Q: The target is a phospholipase A2-like domain-containing protein from Bacillales.

Target sequence: MRRQRKAAFCFPGGYRWCGPGCSGPGEPINDVDAICKEHDLCYRRTGDHCKCDQAFLERMQLKIDPTTVKGRHARTMYHYMRYQSLFTCGFRKM

Starting minibinder sequence: SPEEIIRRFRSNREAMEEHFRDLAERYIERYARSGEERAELRERFAEIFRAMAEIISEEMLEFLREEERRRQQ

Folding the sequences together gives this model.
Amino acid sequence: MRRQRKAAFCFPGGYRWCGPGCSGPGEPINDVDAICKEHDLCYRRTGDHCKCDQAFLERMQLKIDPTTVKGRHARTMYHYMRYQSLFTCGFRKM
Amino acid sequence: SPEEIIRRFRSNREAMEEHFRDLAERYIERYARSGEERAELRERFAEIFRAMAEIISEEMLEFLREEERRRQQ
């Protein structure tokens, strides 16, 4: 029995742009979600996944705050993208 | 409901696993120079994913519970 090939999700918390295959529609719900939207647009516009991932990391890091719900979301998304960037920027960039 | 939270948690984890497996396979196709290196990279990437998935999955489960609590207000 064949399954659907693409599994996708948006990060819990009402996010519209954060997550694999998570690309709207609608306005971002907050500044963290806006960073995710800019990342999706970066992929579409440039196709330079490494640079897009690096820009995401720089911007999301500024939102990390263990004392707020949004700040903990940002921390998790930051770590998720850190792992992703190993593949898109290459382990060989050492 | 607790049952819905568990189902969403599993579905999200499966999607995350598929996403990173695809990234790893694309990387291997682009950079691996031999069948032996391909096997080594697959094993290393699986190990990295398991470590990452443990941490990220616990955090995502908490986010699902937080979302449910907000919905009930």

A: All structures and effects on binding here are computed predictions, not measurements.

Q: The first step changes the binder's glutamate 18 to alanine and glutamate 59 to methionine. What happens?

A: Predicted affinity decreases sharply, so the starting design stays. In that design, binder Glu18 hydrogen-bonds to the backbone of target Ala7, and binder Glu59 to target Thr76. Neither new side chain suits those bonds, which may explain the loss, but the variant cannot be placed reliably on the target.

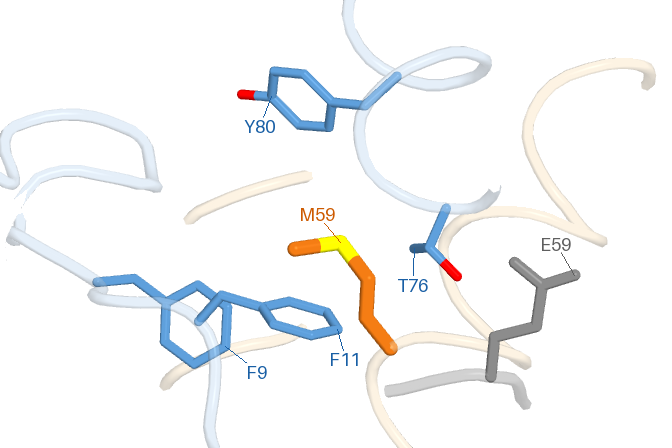
Binder glutamate 59 to methionine, with the old side chain gray, the new one orange, and target Phe9, Phe11, Thr76 and Tyr80 blue. Each close-up shows one of several predicted models, with close polar atoms joined by dashes; only those that persist from model to model count as bonds in the text.

Q: What about tyrosine 31 to valine with isoleucine 48 to leucine?

A: Predicted affinity increases, making this the best design so far. Binder position 31 has no lasting target contact before or after. In the binder's second helix, Ile48 rests against target Tyr83 and Phe91, whereas Leu48 only grazes target Phe87. Elsewhere, some packing is lost, but binder Met16 gains target Phe11 and Pro20, and binder Arg30 hydrogen-bonds to the backbone of target Phe87. The benefit may therefore lie in how the helices settle.

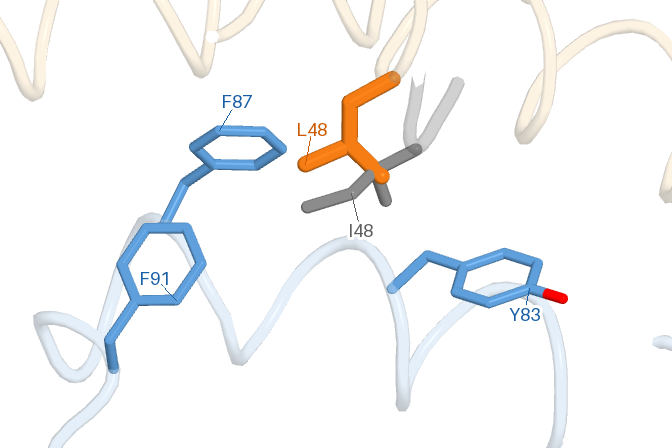
Binder isoleucine 48 to leucine, beside target Tyr83, Phe87 and Phe91.

Q: From there, how do valine 31 to asparagine and phenylalanine 49 to isoleucine fare?

A: They increase predicted affinity, and both join Leu48 in the best design so far. Neither position keeps up contact with the target, although binder Ile56 now reaches target Phe11. An adjustment within the binder is plausible, but the contacts leave the cause open.

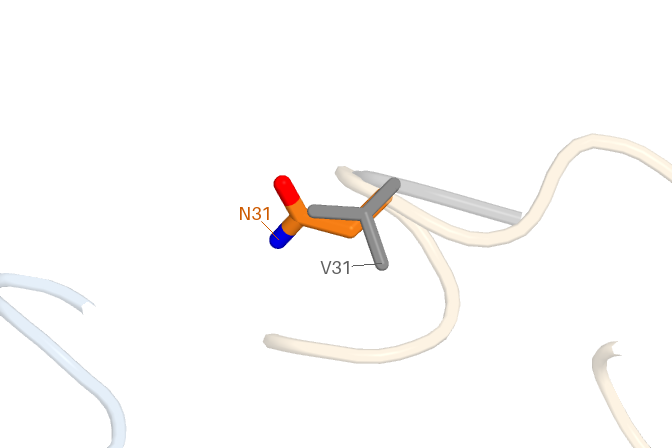
Binder valine 31 to asparagine, with no target residue near enough to draw.

Q: The next step takes glutamate 59 to methionine and phenylalanine 63 to aspartate. What follows?

A: Predicted affinity is about the same, and the pair is not kept. Binder Met59 lies against target Thr76 and His79 without the glutamate's hydrogen bonds. The binder's Phe63 ring covers target Phe11, Pro12, His73 and Thr76. The aspartate leaves Phe11 and Pro12, but forms salt bridges with target Arg72 and Arg75 and a hydrogen bond to Thr76, which may offset the losses.

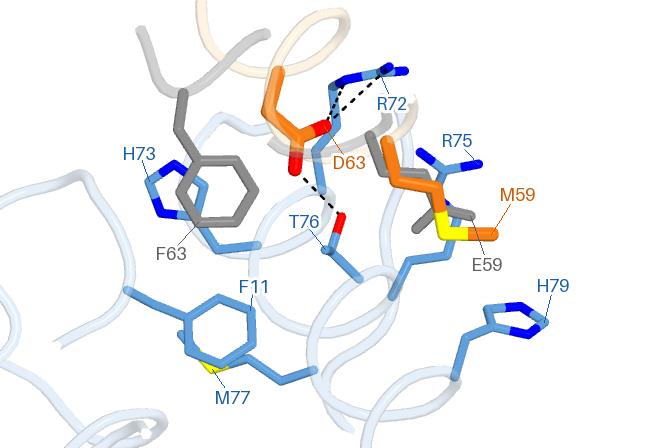
Binder phenylalanine 63 to aspartate and glutamate 59 to methionine, near target Phe11, Arg72, Arg75, Thr76 and His79.

Q: And phenylalanine 63 to aspartate with glutamate 68 to aspartate?

A: Here predicted affinity decreases. Binder Asp63 again hydrogen-bonds to target Thr76 but makes no salt bridges, so the missing ring may go uncompensated. Binder Asp22 also loses its salt bridge to target Lys6. Binder position 68 has no stable contact in either form, though an indirect effect is possible.

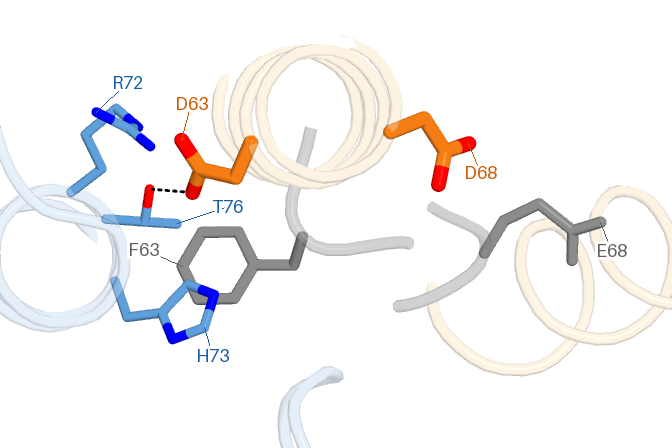
Binder phenylalanine 63 to aspartate and glutamate 68 to aspartate, with the old binder laid onto the new pose, near target Arg72, His73 and Thr76.

Q: What do glutamate 59 to lysine and glutamate 62 to lysine do?

A: They cause a large decrease in predicted affinity, leaving no trustworthy bound structure. Binder Glu59 hydrogen-bonds to target Thr76 and His79, while binder Glu62 brushes target Arg72. That target helix also carries Arg75, so the positive lysines are probably repelled.

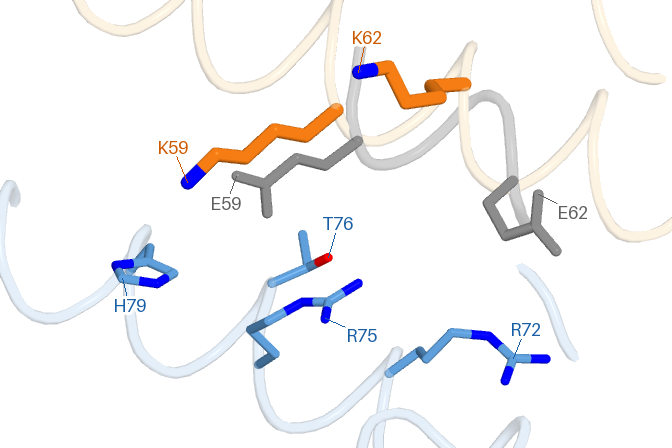
Binder glutamate 59 to lysine and glutamate 62 to lysine, with target Arg72, Arg75, Thr76 and His79.

Q: How about asparagine 12 to leucine with glutamate 59 to methionine?

A: Predicted affinity decreases. Binder Asn12 touches target Phe9, whereas the leucine meets target Phe11 and Pro20. Binder Met59 sits among target Phe11, Thr76, Met77 and Tyr80. The whole binder shifts, and its Met16 loses target Phe9 and Phe11. The added nonpolar groups may draw it into a less favorable position.

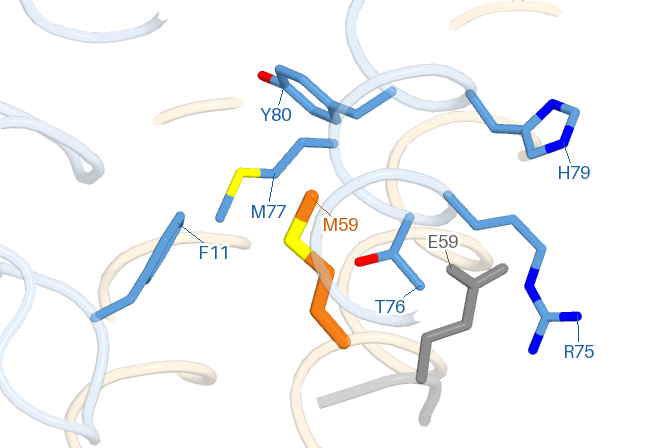
Binder glutamate 59 to methionine, among target Phe11, Thr76, Met77, His79 and Tyr80.

Q: Suppose alanine 51 to serine accompanies glutamate 59 to methionine?

A: There is little change in predicted affinity, and neither is carried forward. Binder position 51 makes no consistent target contact. Binder Met59 lies along target Arg75, Thr76 and His79, apparently trading hydrogen bonds for comparable packing. This suggests that the earlier decreases involving Met59 depend on the accompanying replacements.

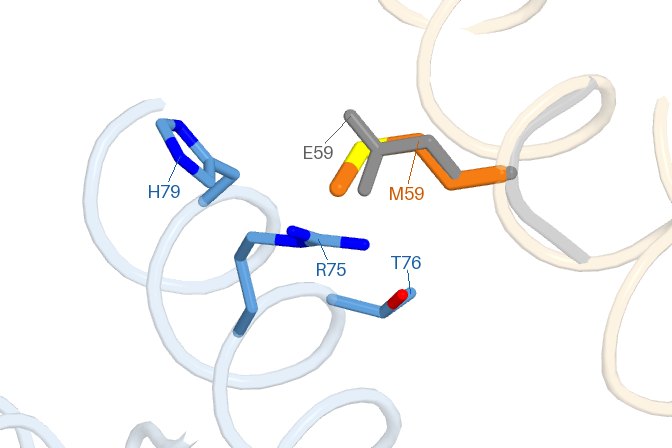
Binder glutamate 59 to methionine, alongside target Arg75, Thr76 and His79.

Q: What comes of phenylalanine 20 to isoleucine and isoleucine 55 to phenylalanine?

A: Predicted affinity decreases steeply. Binder Phe20 and Ile55, on different helices, both press against target Tyr83, and neither replacement does. Binder Ile20 keeps target Tyr80 and adds Gln84 and Phe87, while binder Phe55 meets target His79. Although binder Leu48 now reaches that Tyr83, the fit around its ring is probably poorer.

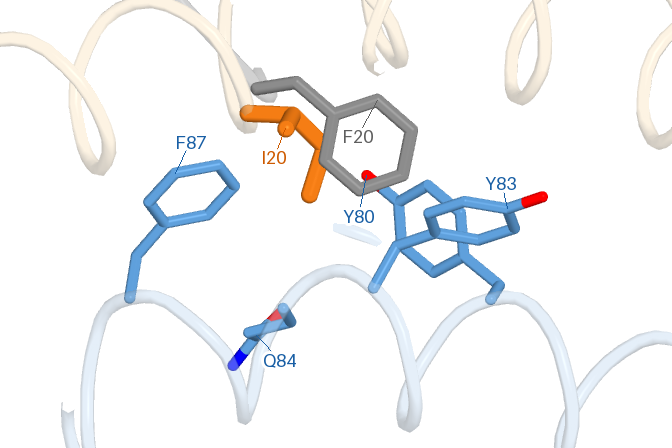
Binder phenylalanine 20 to isoleucine, with target Tyr80, Tyr83, Gln84 and Phe87.

Q: And methionine 16 to phenylalanine with glutamate 66 to lysine?

A: This step decreases predicted affinity. Binder Phe16 keeps the methionine's partners, target Phe9, Phe11, Pro20 and Tyr80, but binder Ile56 and Phe63 lose touch with that Phe11. Binder Glu66 rests on target Val69, whereas the lysine puts positive charge near target Arg72. Crowding, repulsion or both could be responsible.

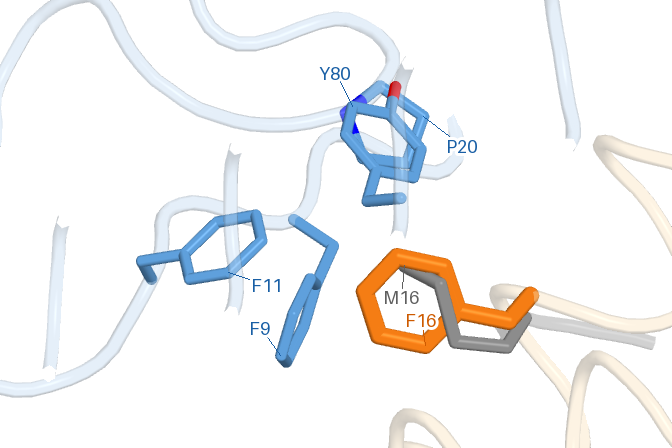
Binder methionine 16 to phenylalanine, among target Phe9, Phe11, Pro20 and Tyr80.

Q: What is the effect of glutamate 14 to arginine and aspartate 22 to glutamate?

A: Predicted affinity holds roughly steady, so the best design so far stands. Neither residue at binder position 14 engages the target consistently. Binder Asp22 forms a salt bridge with target Lys6, which the longer glutamate scarcely meets. New packing elsewhere, including binder Phe20 against target Phe87, may compensate.

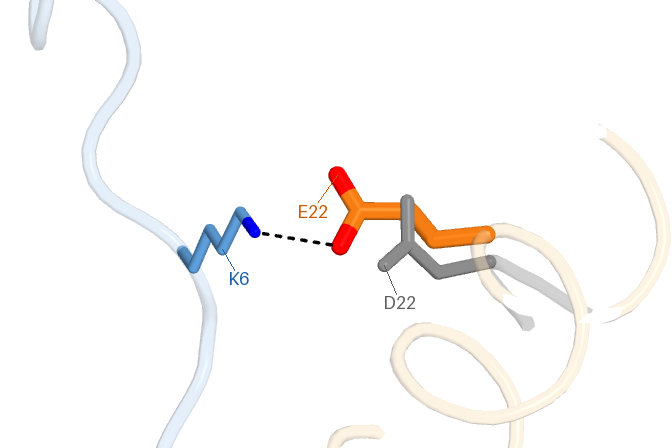
Binder aspartate 22 to glutamate, beside target Lys6.

Q: What if aspartate 22 to glutamate comes with alanine 24 to valine?

A: Again predicted affinity hardly moves, and the pair is set aside. This time binder Glu22 keeps the salt bridge to target Lys6, and binder Val24 touches target Phe87 as the alanine does. Both preserve the existing chemistry.

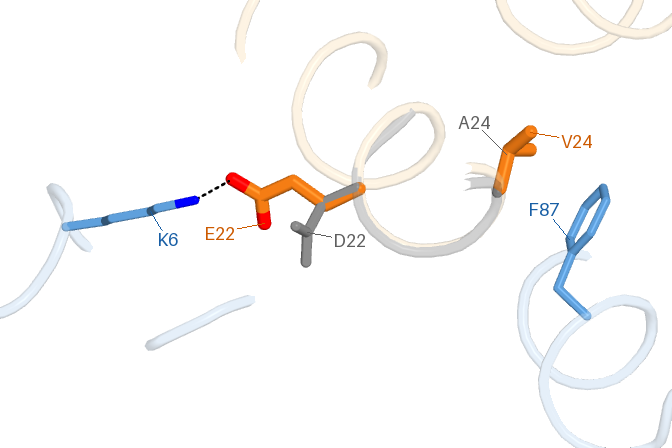
Binder aspartate 22 to glutamate and alanine 24 to valine, with target Lys6 and Phe87.

Q: How does the design respond to leucine 23 to tyrosine and glutamate 59 to isoleucine?

A: Predicted affinity decreases greatly. Binder Leu23 fits against target Gln84 and Phe87, where tyrosine may be too bulky. Binder Ile59 cannot hydrogen-bond to target Thr76 and His79, and its branched side chain is less adaptable than methionine. With no dependable structure for the variant, both explanations are tentative.

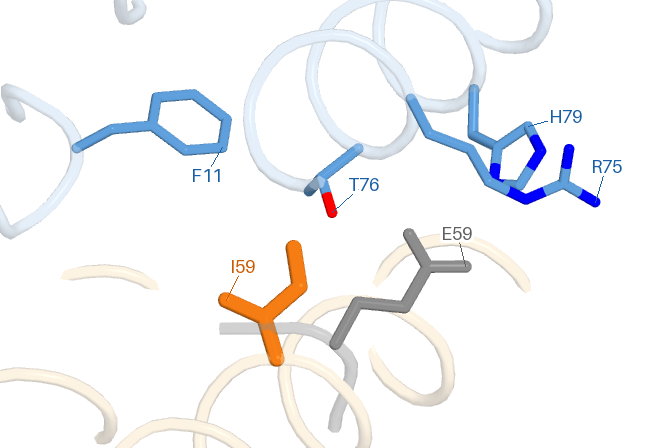
Binder glutamate 59 to isoleucine, with the variant laid onto the earlier design's pose, near target Phe11, Arg75, Thr76 and His79.

Q: And leucine 23 to methionine with arginine 70 to histidine?

A: Predicted affinity is essentially unchanged, and neither is adopted. Binder Met23, flexible and nonpolar, covers target Gln84 and Phe87 as the leucine does. Binder Arg70 only skims target Gly13, so the histidine probably gives up little by losing that contact.

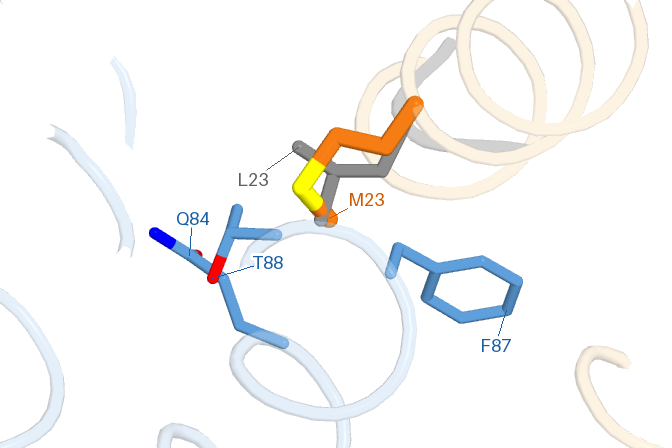
Binder leucine 23 to methionine, beside target Gln84, Phe87 and Thr88.

Q: What about phenylalanine 20 to isoleucine with isoleucine 56 to valine?

A: A large decrease in predicted affinity follows. Binder Ile20 again misses target Tyr83. Binder Ile56 nestles among target Phe11, His79, Tyr80 and Tyr83, while the shorter valine makes only faint contact with target Thr76 and Tyr80. Shrinking both side chains probably underfills the center of the interface, though their separate costs are unknown.

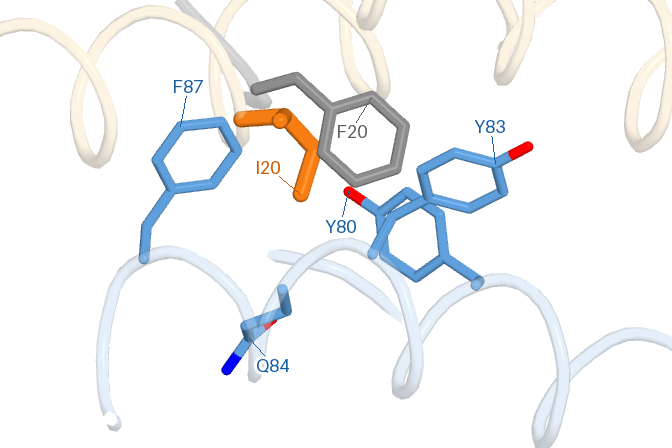
Binder phenylalanine 20 to isoleucine, near target Tyr80, Tyr83, Gln84 and Phe87.

Q: What happens with isoleucine 56 to tyrosine and glutamate 67 to arginine?

A: Predicted affinity decreases sharply, and the binder's placement becomes uncertain. Tyrosine may not fit among the target rings surrounding binder Ile56. Binder Glu67 hydrogen-bonds to the backbone of target Gly13, and arginine both reverses its charge and swaps an acceptor for a donor. Either replacement could matter.

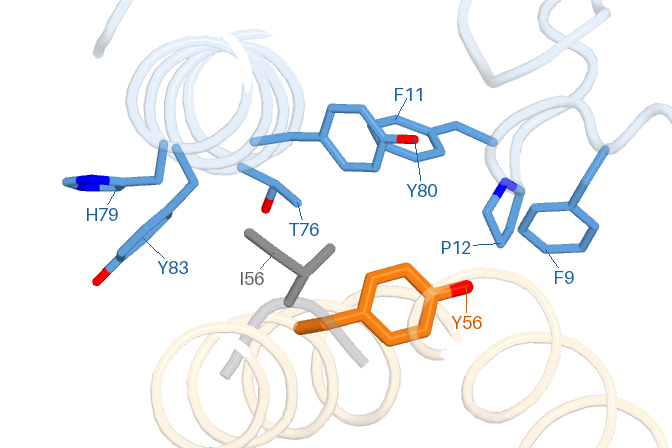
Binder isoleucine 56 to tyrosine, among target Phe11, Thr76, His79, Tyr80 and Tyr83.

Q: Which design is best overall?

A: It carries tyrosine 31 to asparagine, isoleucine 48 to leucine and phenylalanine 49 to isoleucine. Its predicted affinity is far above that of the start, and its interface is modelled with confidence.

Final sequence: SPEEIIRRFRSNREAMEEHFRDLAERYIERNARSGEERAELRERFAELIRAMAEIISEEMLEFLREEERRRQQ

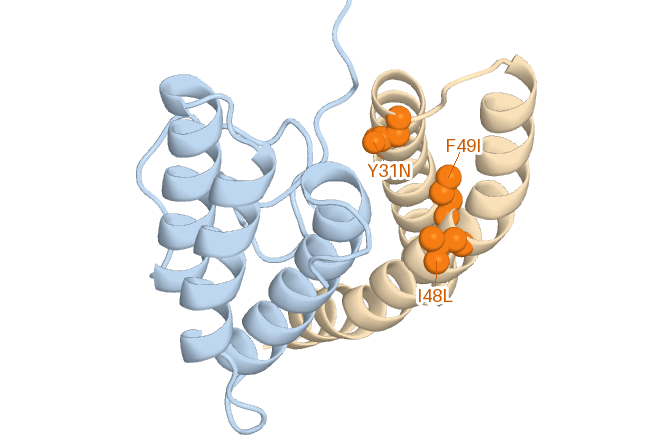
The final complex, with the target pale blue, the binder pale orange, and side chains that differ from the start as orange spheres.

Q: So what does this target want from a binder?

A: The predictions favor a closely fitted nonpolar face. Binder Met16, Met60 and Phe63 cover the target loop around Phe11. Binder Phe20, Met52, Ile55 and Ile56 gather around target Tyr83, and binder Leu23, Tyr27 and Phe45 meet target Phe87. Polar contacts border this face: binder His19 with target Gln84, and the binder's acidic Asp22, Glu59 and Glu67 with target Lys6, Thr76 and Gly13, respectively.

In the binder, the predictions favor keeping a ring at 20 and isoleucine at 56. They tolerate either acid at 22, methionine at 23, valine at 24 and, in some pairings, methionine at 59 or aspartate at 63. As far as paired replacements can show, they disfavor tyrosine at 23 or 56 and positive charge at 59, 62, 66 or 67. The predicted gains come from positions that end up with little or no target contact, which favors preserving the binding face while varying the residues that support it.